Redesigning a minibinder against an NlpC/P60 domain protein

The target is an NlpC/P60 domain-containing protein from Aneurinibacillus.

Target sequence: MKKNFKAVTASLLTAGILLGGMAAPMQAEAADISAKYGSTLNISNESRVIDNIINTGKGLIGKAKYRHAYVPGKYMDCSGFIYYIFKKNGININTLDDDKQVKLGSYVPKNQLKKGDLVFFSTKKNKWDITHVGIYIGSGKILHMANTKYNVTISSLNSSWYKKYYVTARRVVK

Starting binder sequence: MDFDSPEDRDLPPGGRLYSLMYRLRKRLKRNPSPADRAEYRRKAFRYARELGISRAETARLWRQLF

Co-folded model of the target and the binder:
């Protein structure tokens, strides 16, 4: 006997209702908001949401492992980690691919980096063939799923590798 | 192509599907081919069905990677 989908998409109509104005006595599930391609998403309590995203990522230090897989919170690559920490905090990055993540939000000059900005790197001849991504946490540092040796860690943008391979930065929320 | 990588046997079904799609995407980046892309998509959806993953979820993951 084969069962149909059950209780799988109750969110469609609920999401419309939730987004439309279910403010005070909320019993319904909150829907994620989606990052924008080419522009920065304005959100309420932006500083608190960004701090929560960064804290979610820091909470994975010593716990999540680098793999070219996506098992949320356990096994992720660099772009999967970015997707996960935003998704955990109600923001849908919409893609697990760093070559698409680099097109989200708005360009940020390196000297104007702020906490929450995504920073992109490439070791390829074509620098727009992105090979790495992290989230800027202030003070010249990024939080990222670095590699199989370090997994989730904090690195300085001023160290030689990150200076050499820096490509661009994007602001997804403000 | 063998969709069941021994390295992925400790992963849940969603993790196995992602790992396959990642490897297929990597092949397409090295050797772009519309015919191969279409074939890889058919294979990924067949594998997803074998893993018990819905067509809708498989399509969402495909769009996130391709």

Every structure and outcome here is a computer prediction, and none has been tested by experiment.

1. The mutant p.Tyr18Phe + p.Gln64Arg + p.Leu65Phe ranks worse than the starting binder, which serves as the reference. In the reference, all three binder residues lie against target Leu96, while Tyr18 hydrogen-bonds to target Asp77 and Gln64 to target Tyr83. The mutant cannot be placed reliably on the target. The lost hydroxyl or the extra bulk in the binder's third helix could be responsible.

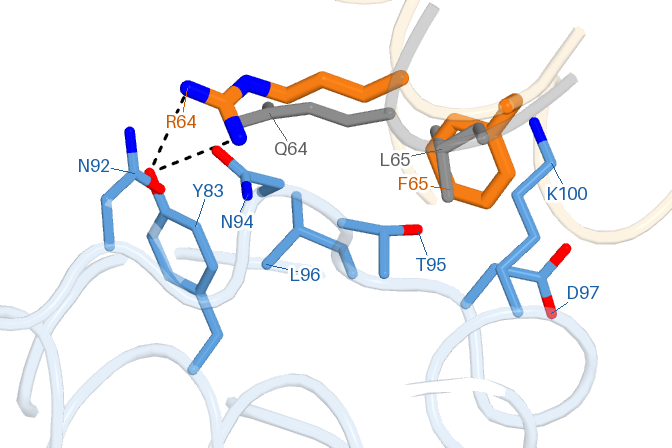
Binder changes p.Gln64Arg + p.Leu65Phe near target Tyr83, Thr95 and Leu96, with old side chains in gray, new ones in orange and target residues in blue. Only one of the repeated predictions is pictured each time, with dashes for its possible hydrogen bonds; a bond that most other predictions lack is treated as absent in the text.

2. With p.Phe66Leu, the predicted effect is negative. The binder's last residue, Phe66, hydrogen-bonds through its backbone to target Lys100. Leucine could offer the same backbone, yet no dependable binding arrangement emerges, so that contact does not explain the result.

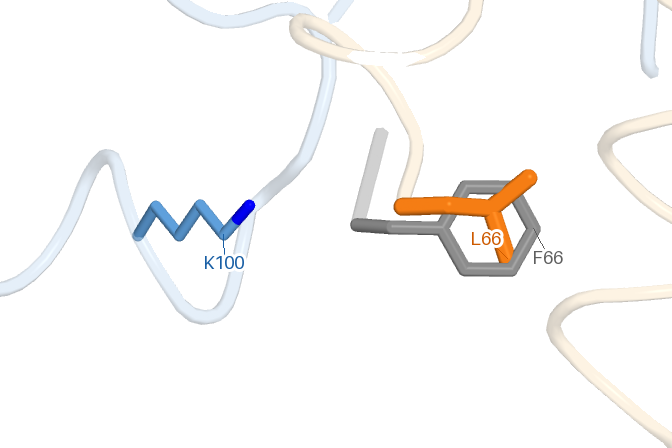
Binder change p.Phe66Leu beside target Lys100.

3. The pair p.Tyr22Glu + p.Lys29Asn comes out behind in the prediction. On the reference's first helix, Tyr22 rests against target His68 and hydrogen-bonds to it, and Lys29 forms a salt bridge with target Asp99. The mutant's placement is uncertain, perhaps because it gives up a ring and turns more negative opposite an acidic surface.

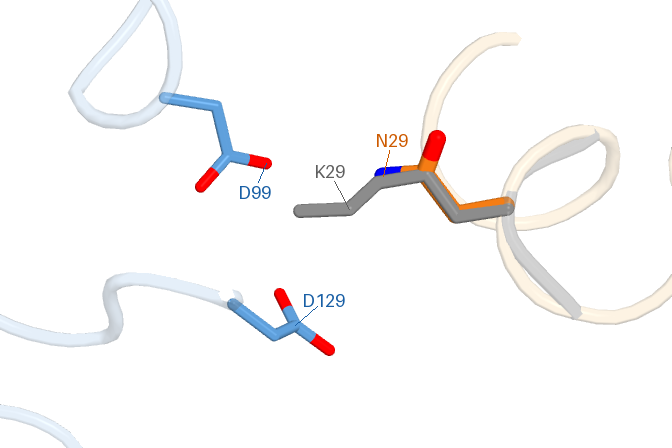
Binder change p.Lys29Asn, laid onto the reference's pose, with target Asp99 and Asp129.

4. The mutant p.Gln64Val + p.Leu65Phe scores below the reference. Binder Gln64 sits against target Tyr83, Thr95 and Leu96, with binder Leu65 also on that leucine, but the new contacts are too uncertain to read. Valine may be too short, or phenylalanine too large.

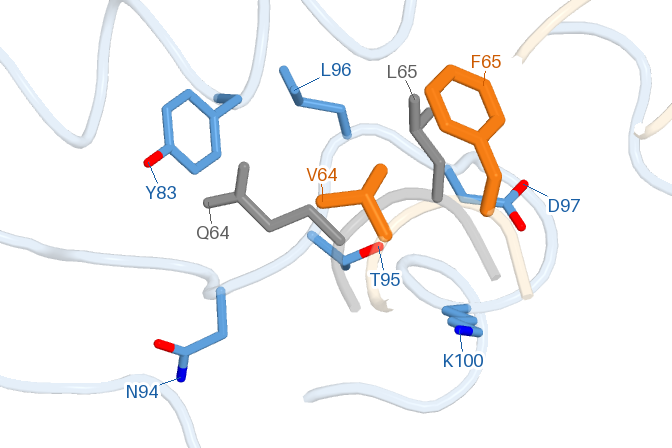
Binder changes p.Gln64Val + p.Leu65Phe with target Tyr83, Thr95 and Leu96.

5. Combining p.Glu7Trp + p.Leu11Asp + p.Arg25Tyr gives a worse ranking. In the binder's opening loop, the Glu7 backbone hydrogen-bonds to target Arg67, and Leu11 nestles against target Arg67 and Tyr75. Binder Arg25 pairs with target Asp97. The mutant finds no convincing position, plausibly because both a nonpolar contact and a salt bridge are taken away.

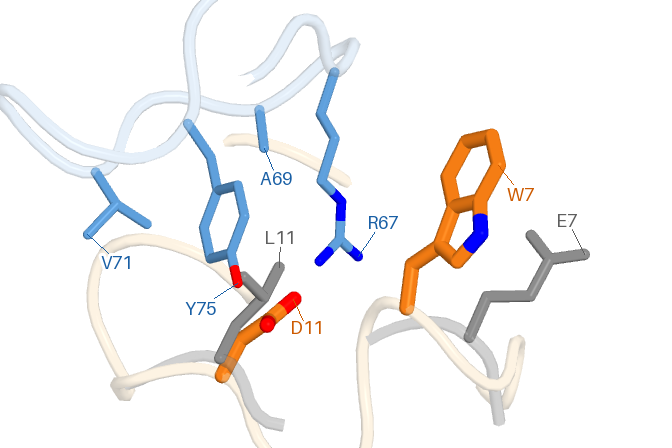
Binder changes p.Glu7Trp + p.Leu11Asp, laid onto the reference's pose, near target Arg67, Val71 and Tyr75.

6. For p.Leu11Phe + p.Ser19Lys + p.Lys29Glu, the predicted effect is negative. Binder Leu11, against target Arg67 and Tyr75, grows larger, as does binder Ser19, which only grazes target His68. The charge reversal at binder position 29 would set an acid opposite target Asp99. Repulsion is a reasonable guess, though there is no trustworthy model of this complex.

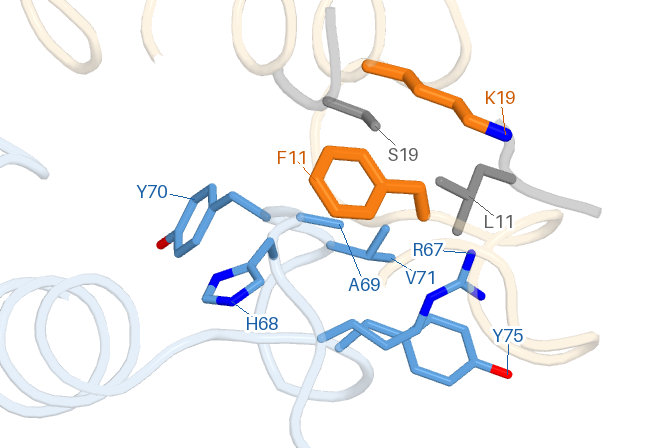
Binder changes p.Leu11Phe + p.Ser19Lys, laid onto the reference's pose, near target Arg67, His68 and Tyr75.

7. The mutant p.Asp8Glu + p.Lys29Arg + p.Gln64Leu ranks about level with the reference and is not kept. Binder Glu8 only brushes target Arg67, where Asp8 makes a salt bridge. Binder Arg29 extends its pairing from target Asp99 to Asp97 and Asp98, and binder Leu64 stays against target Tyr83 without glutamine's hydrogen bond to it. Gains and losses may be cancelling.

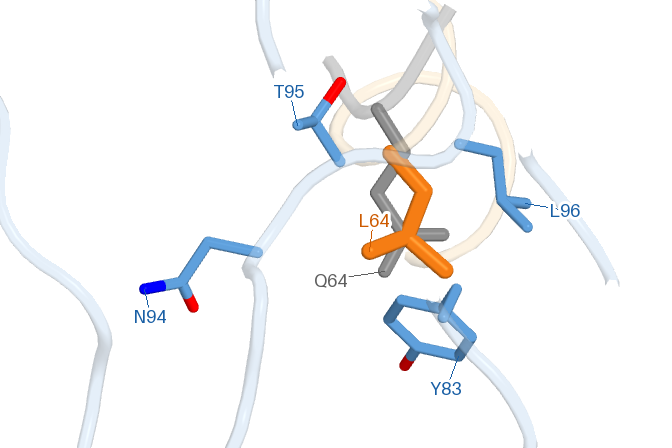
Binder change p.Gln64Leu with target Tyr83, Asn94, Thr95 and Leu96.

8. On its own, p.Gln64Leu comes out far ahead in the prediction and becomes the reference. The hydrogen bond to target Tyr83 goes, but leucine fits against target Tyr83, Asn94 and Leu96 and keeps the backbone hydrogen bonds to Thr95 and Leu96. A site lined by an aromatic ring and a leucine probably suits a nonpolar side chain. By implication, the other two changes in mutant 7 together offset this benefit.

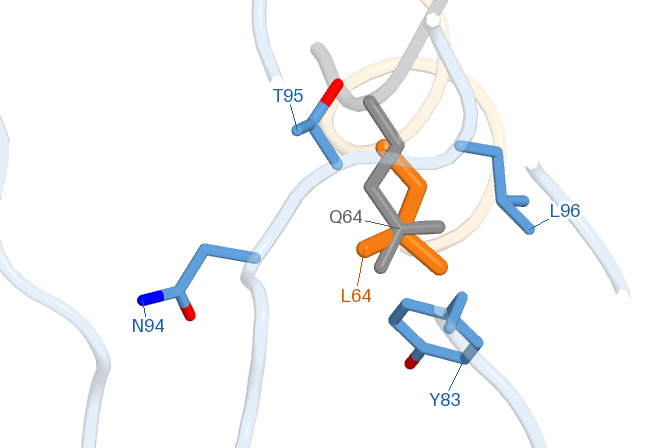
Binder change p.Gln64Leu among target Tyr83, Asn94, Thr95 and Leu96.

9. The single change p.Lys26Asp scores below the reference. Neither residue holds a lasting contact with the target from this spot on the first helix. Nearby, binder Lys29 loses a salt bridge to target Asp129, present in the current reference, and picks up target Asp97 and Asp98. That rearrangement does not clearly explain the drop.

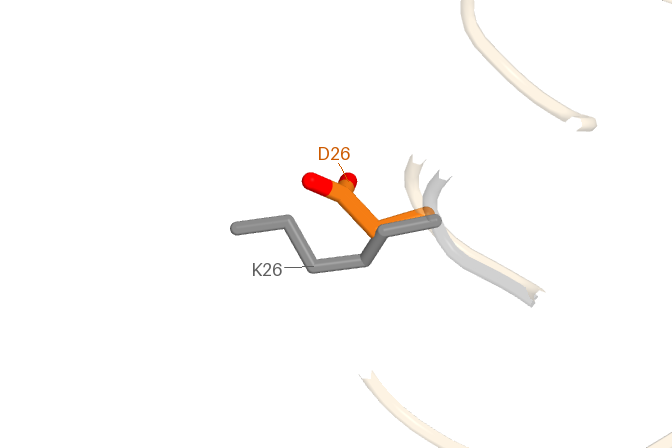
Binder change p.Lys26Asp, with no target residue close enough to draw.

10. The mutant p.Glu7Arg + p.Pro12Arg + p.Leu64Thr ranks far worse, and its position on the target is unresolved. In the reference, binder Glu7 and Pro12 meet target Arg67 and Val71 respectively, so the new arginines would bring positive charge near a positive residue. Threonine is also shorter and more polar than the leucine lying against target Tyr83. Either effect could contribute.

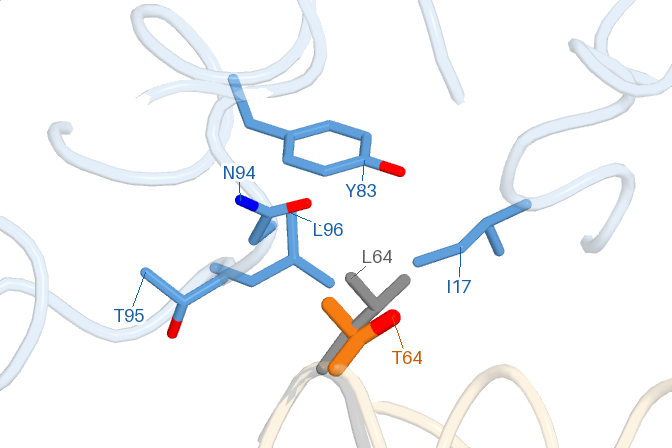
Binder change p.Leu64Thr near target Tyr83, Asn94 and Leu96.

11. With p.Asp10Glu + p.Ser19Ala + p.Lys29Thr, the design comes out behind. Binder Glu10 preserves the salt bridge to target Arg67, and Ala19 skims target His68 as serine does. Binder Thr29 trades salt bridges with target Asp99 and Asp129 for a hydrogen bond to Asp99. That looks like the main cost, even though binder Lys26 now pairs with target Asp98.

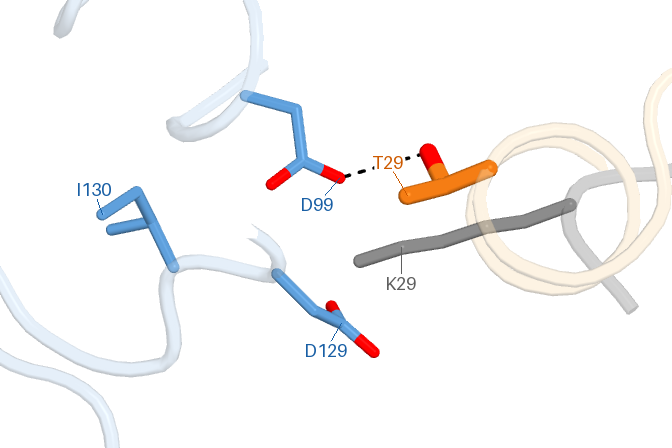
Binder change p.Lys29Thr with target Asp99, Asp129 and Ile130.

12. The pair p.Leu24Met + p.Leu65Val scores far above the reference, and both changes carry forward. Binder position 24 has no persistent target contact before or after. Binder Val65 only lightly touches target Leu96 and Asp97, whereas Leu65 presses on Leu96. These contacts do not account for the gain; the helices may settle differently, but neither change is tested alone.

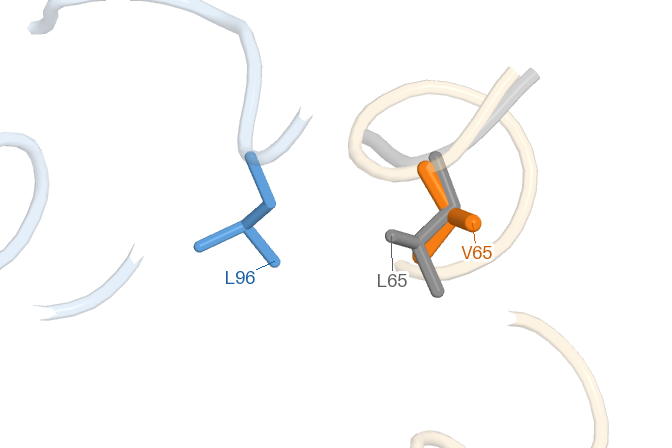
Binder change p.Leu65Val beside target Leu96.

13. The predicted effect of p.Gly14Glu + p.Lys26Asp + p.Glu39Ala is positive, making this the reference. Binder Asp26 now touches and hydrogen-bonds to target His68. Binder position 14 loses a faint touch on target Tyr70, and position 39 stays out of contact. Along the first helix, Tyr18 lets go of target His68 and Asp77, Tyr22 swaps its hydrogen bond to target His68 for packing against Ala69 and Leu96, and Arg25 bonds to the backbone of target Leu96. Since p.Lys26Asp alone ranks worse in mutant 9, any value it has seems to depend on context.

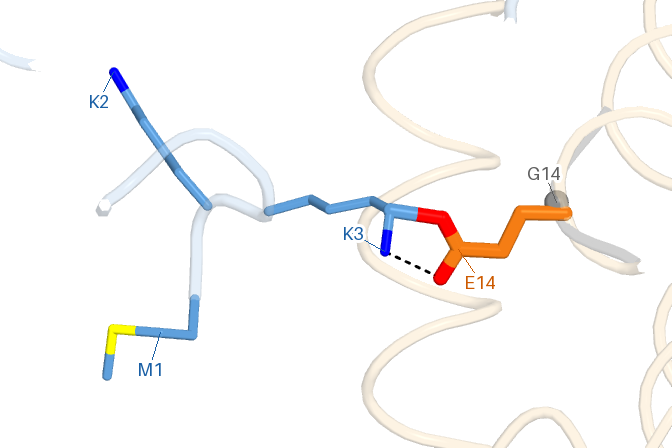
Binder change p.Gly14Glu with target Met1, Lys2 and Lys3.

14. The change p.Arg60Ala ranks worse. At this position in the binder's third helix, neither arginine nor alanine engages the target consistently, so the contacts offer no explanation. An effect on the binder's own structure or charge is possible.

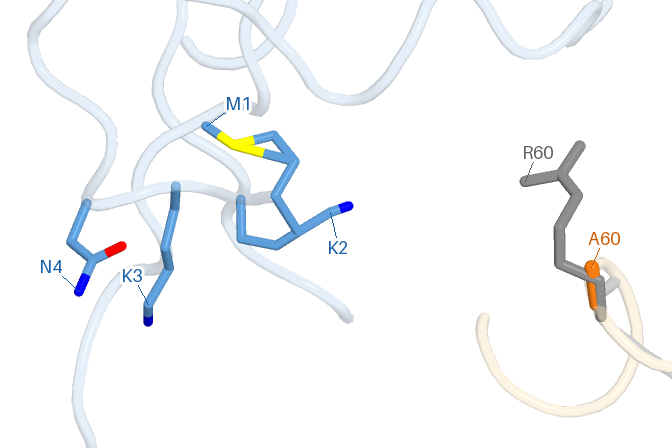
Binder change p.Arg60Ala with target Met1, Lys2, Lys3 and Asn4.

15. The mutant p.Glu7Ala + p.Asp10Ala + p.Arg25Gly falls far behind in the prediction. Target Arg67 loses its hydrogen bond to binder position 7, its salt bridge to position 10 and its packing with Leu11. Binder Gly25 abandons arginine's contacts with target Leu96 and Asp97, and glycine may also loosen the helix. Binder Lys29 sheds contacts too. A backbone hydrogen bond regained between binder Leu64 and target Thr95 does not compensate.

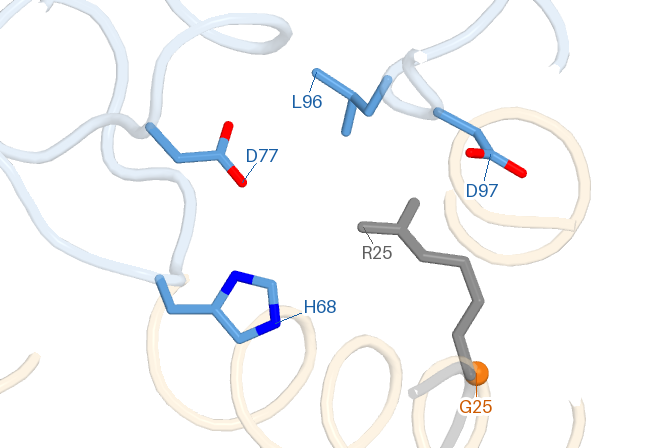
Binder change p.Arg25Gly near target His68, Asp77, Leu96 and Asp97.

16. Together, p.Ser19Ala + p.Tyr47Phe + p.Leu61Met rank better, and all three enter the reference. Binder Ala19 just brushes target His68 and Ala69, as serine does, while binder positions 47 and 61 remain without stable target contacts. The binder does shift on the target, so altered internal packing may matter, but no single change can be credited.

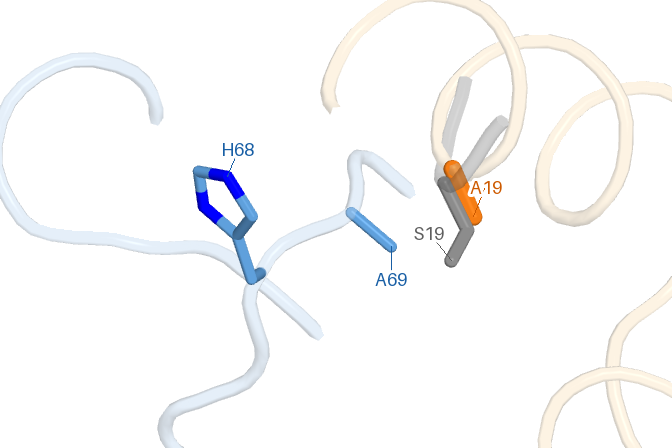
Binder change p.Ser19Ala beside target His68 and Ala69.

17. With p.Leu64Asp, the design scores below the reference. Aspartate adds a hydrogen bond to target Tyr83 and keeps the backbone pairing with target Leu96, but loses leucine's contact with target Asn94. As with glutamine, a polar bond here appears to be worth less than leucine's fit, and partly burying a charge may add a cost.

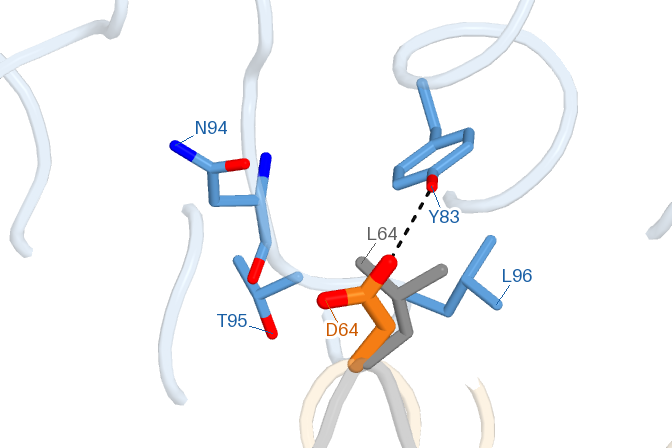
Binder change p.Leu64Asp with target Tyr83, Asn94, Thr95 and Leu96.

18. The pair p.Glu7Tyr + p.Glu14Leu comes out behind. Binder Tyr7 makes only glancing contact with target Arg67, where the Glu7 backbone forms a hydrogen bond, and Leu14 lacks the slight touch that Glu14 has on target Tyr70 in the current reference. Removing an acid near target Arg67 may unsettle the binder's loop, though the two changes are not separated.

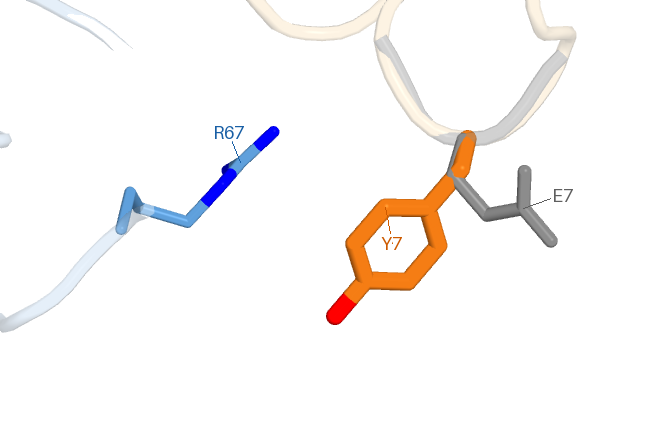
Binder change p.Glu7Tyr beside target Arg67.

The best design overall is mutant 16, which ranks far better than the start and has a confidently predicted interface. It carries p.Gly14Glu + p.Ser19Ala + p.Leu24Met + p.Lys26Asp + p.Glu39Ala + p.Tyr47Phe + p.Leu61Met + p.Gln64Leu + p.Leu65Val.

Final binder sequence: MDFDSPEDRDLPPEGRLYALMYRMRDRLKRNPSPADRAAYRRKAFRFARELGISRAETARMWRLVF

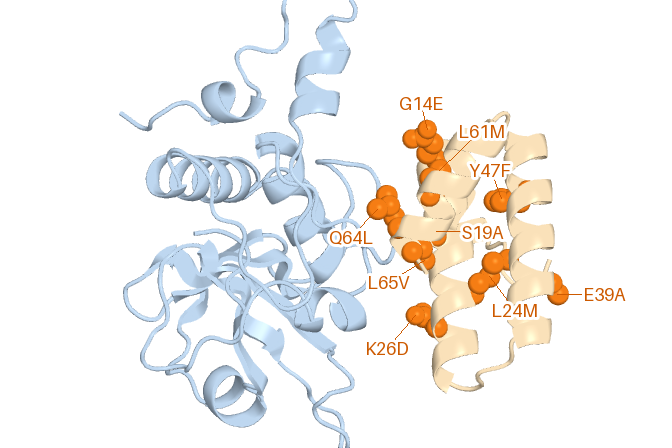
The whole final complex, with the target in pale blue, the binder in pale orange and side chains that differ from the start as orange spheres.

The predictions favor a binder that combines a nonpolar anchor with complementary charges. The clearest preference is for leucine at binder position 64, set against target Tyr83, Asn94 and Leu96 and paired with the Leu96 backbone. It outranks both glutamine and aspartate in single changes. Next to it, the binder's Val65 is favored in company with Met24, and Phe66, whose backbone meets target Lys100, does better than leucine.

On the binder's first helix, the favored design uses the rings of Tyr18 and Tyr22 to cover target His68, Ala69, Tyr70 and Leu96, with Asp26 hydrogen-bonding to that histidine. Positive side chains at binder positions 25 and 29 face the target's acidic stretch from Asp97 to Asp99. In the opening loop the charges are reversed: binder Asp8, Asp10 and the Glu7 backbone hold target Arg67, while binder Leu11 and Pro12 rest on target Tyr75 and Val71.

The predictions argue against polar residues at binder position 64 and, on the evidence of combined changes only, against phenylalanine at 65, stripping acids from the opening loop, or removing the positive charge at 25 or 29. Binder residues with no steady target contact, such as Arg60, can matter too, so they should not be assumed free to change.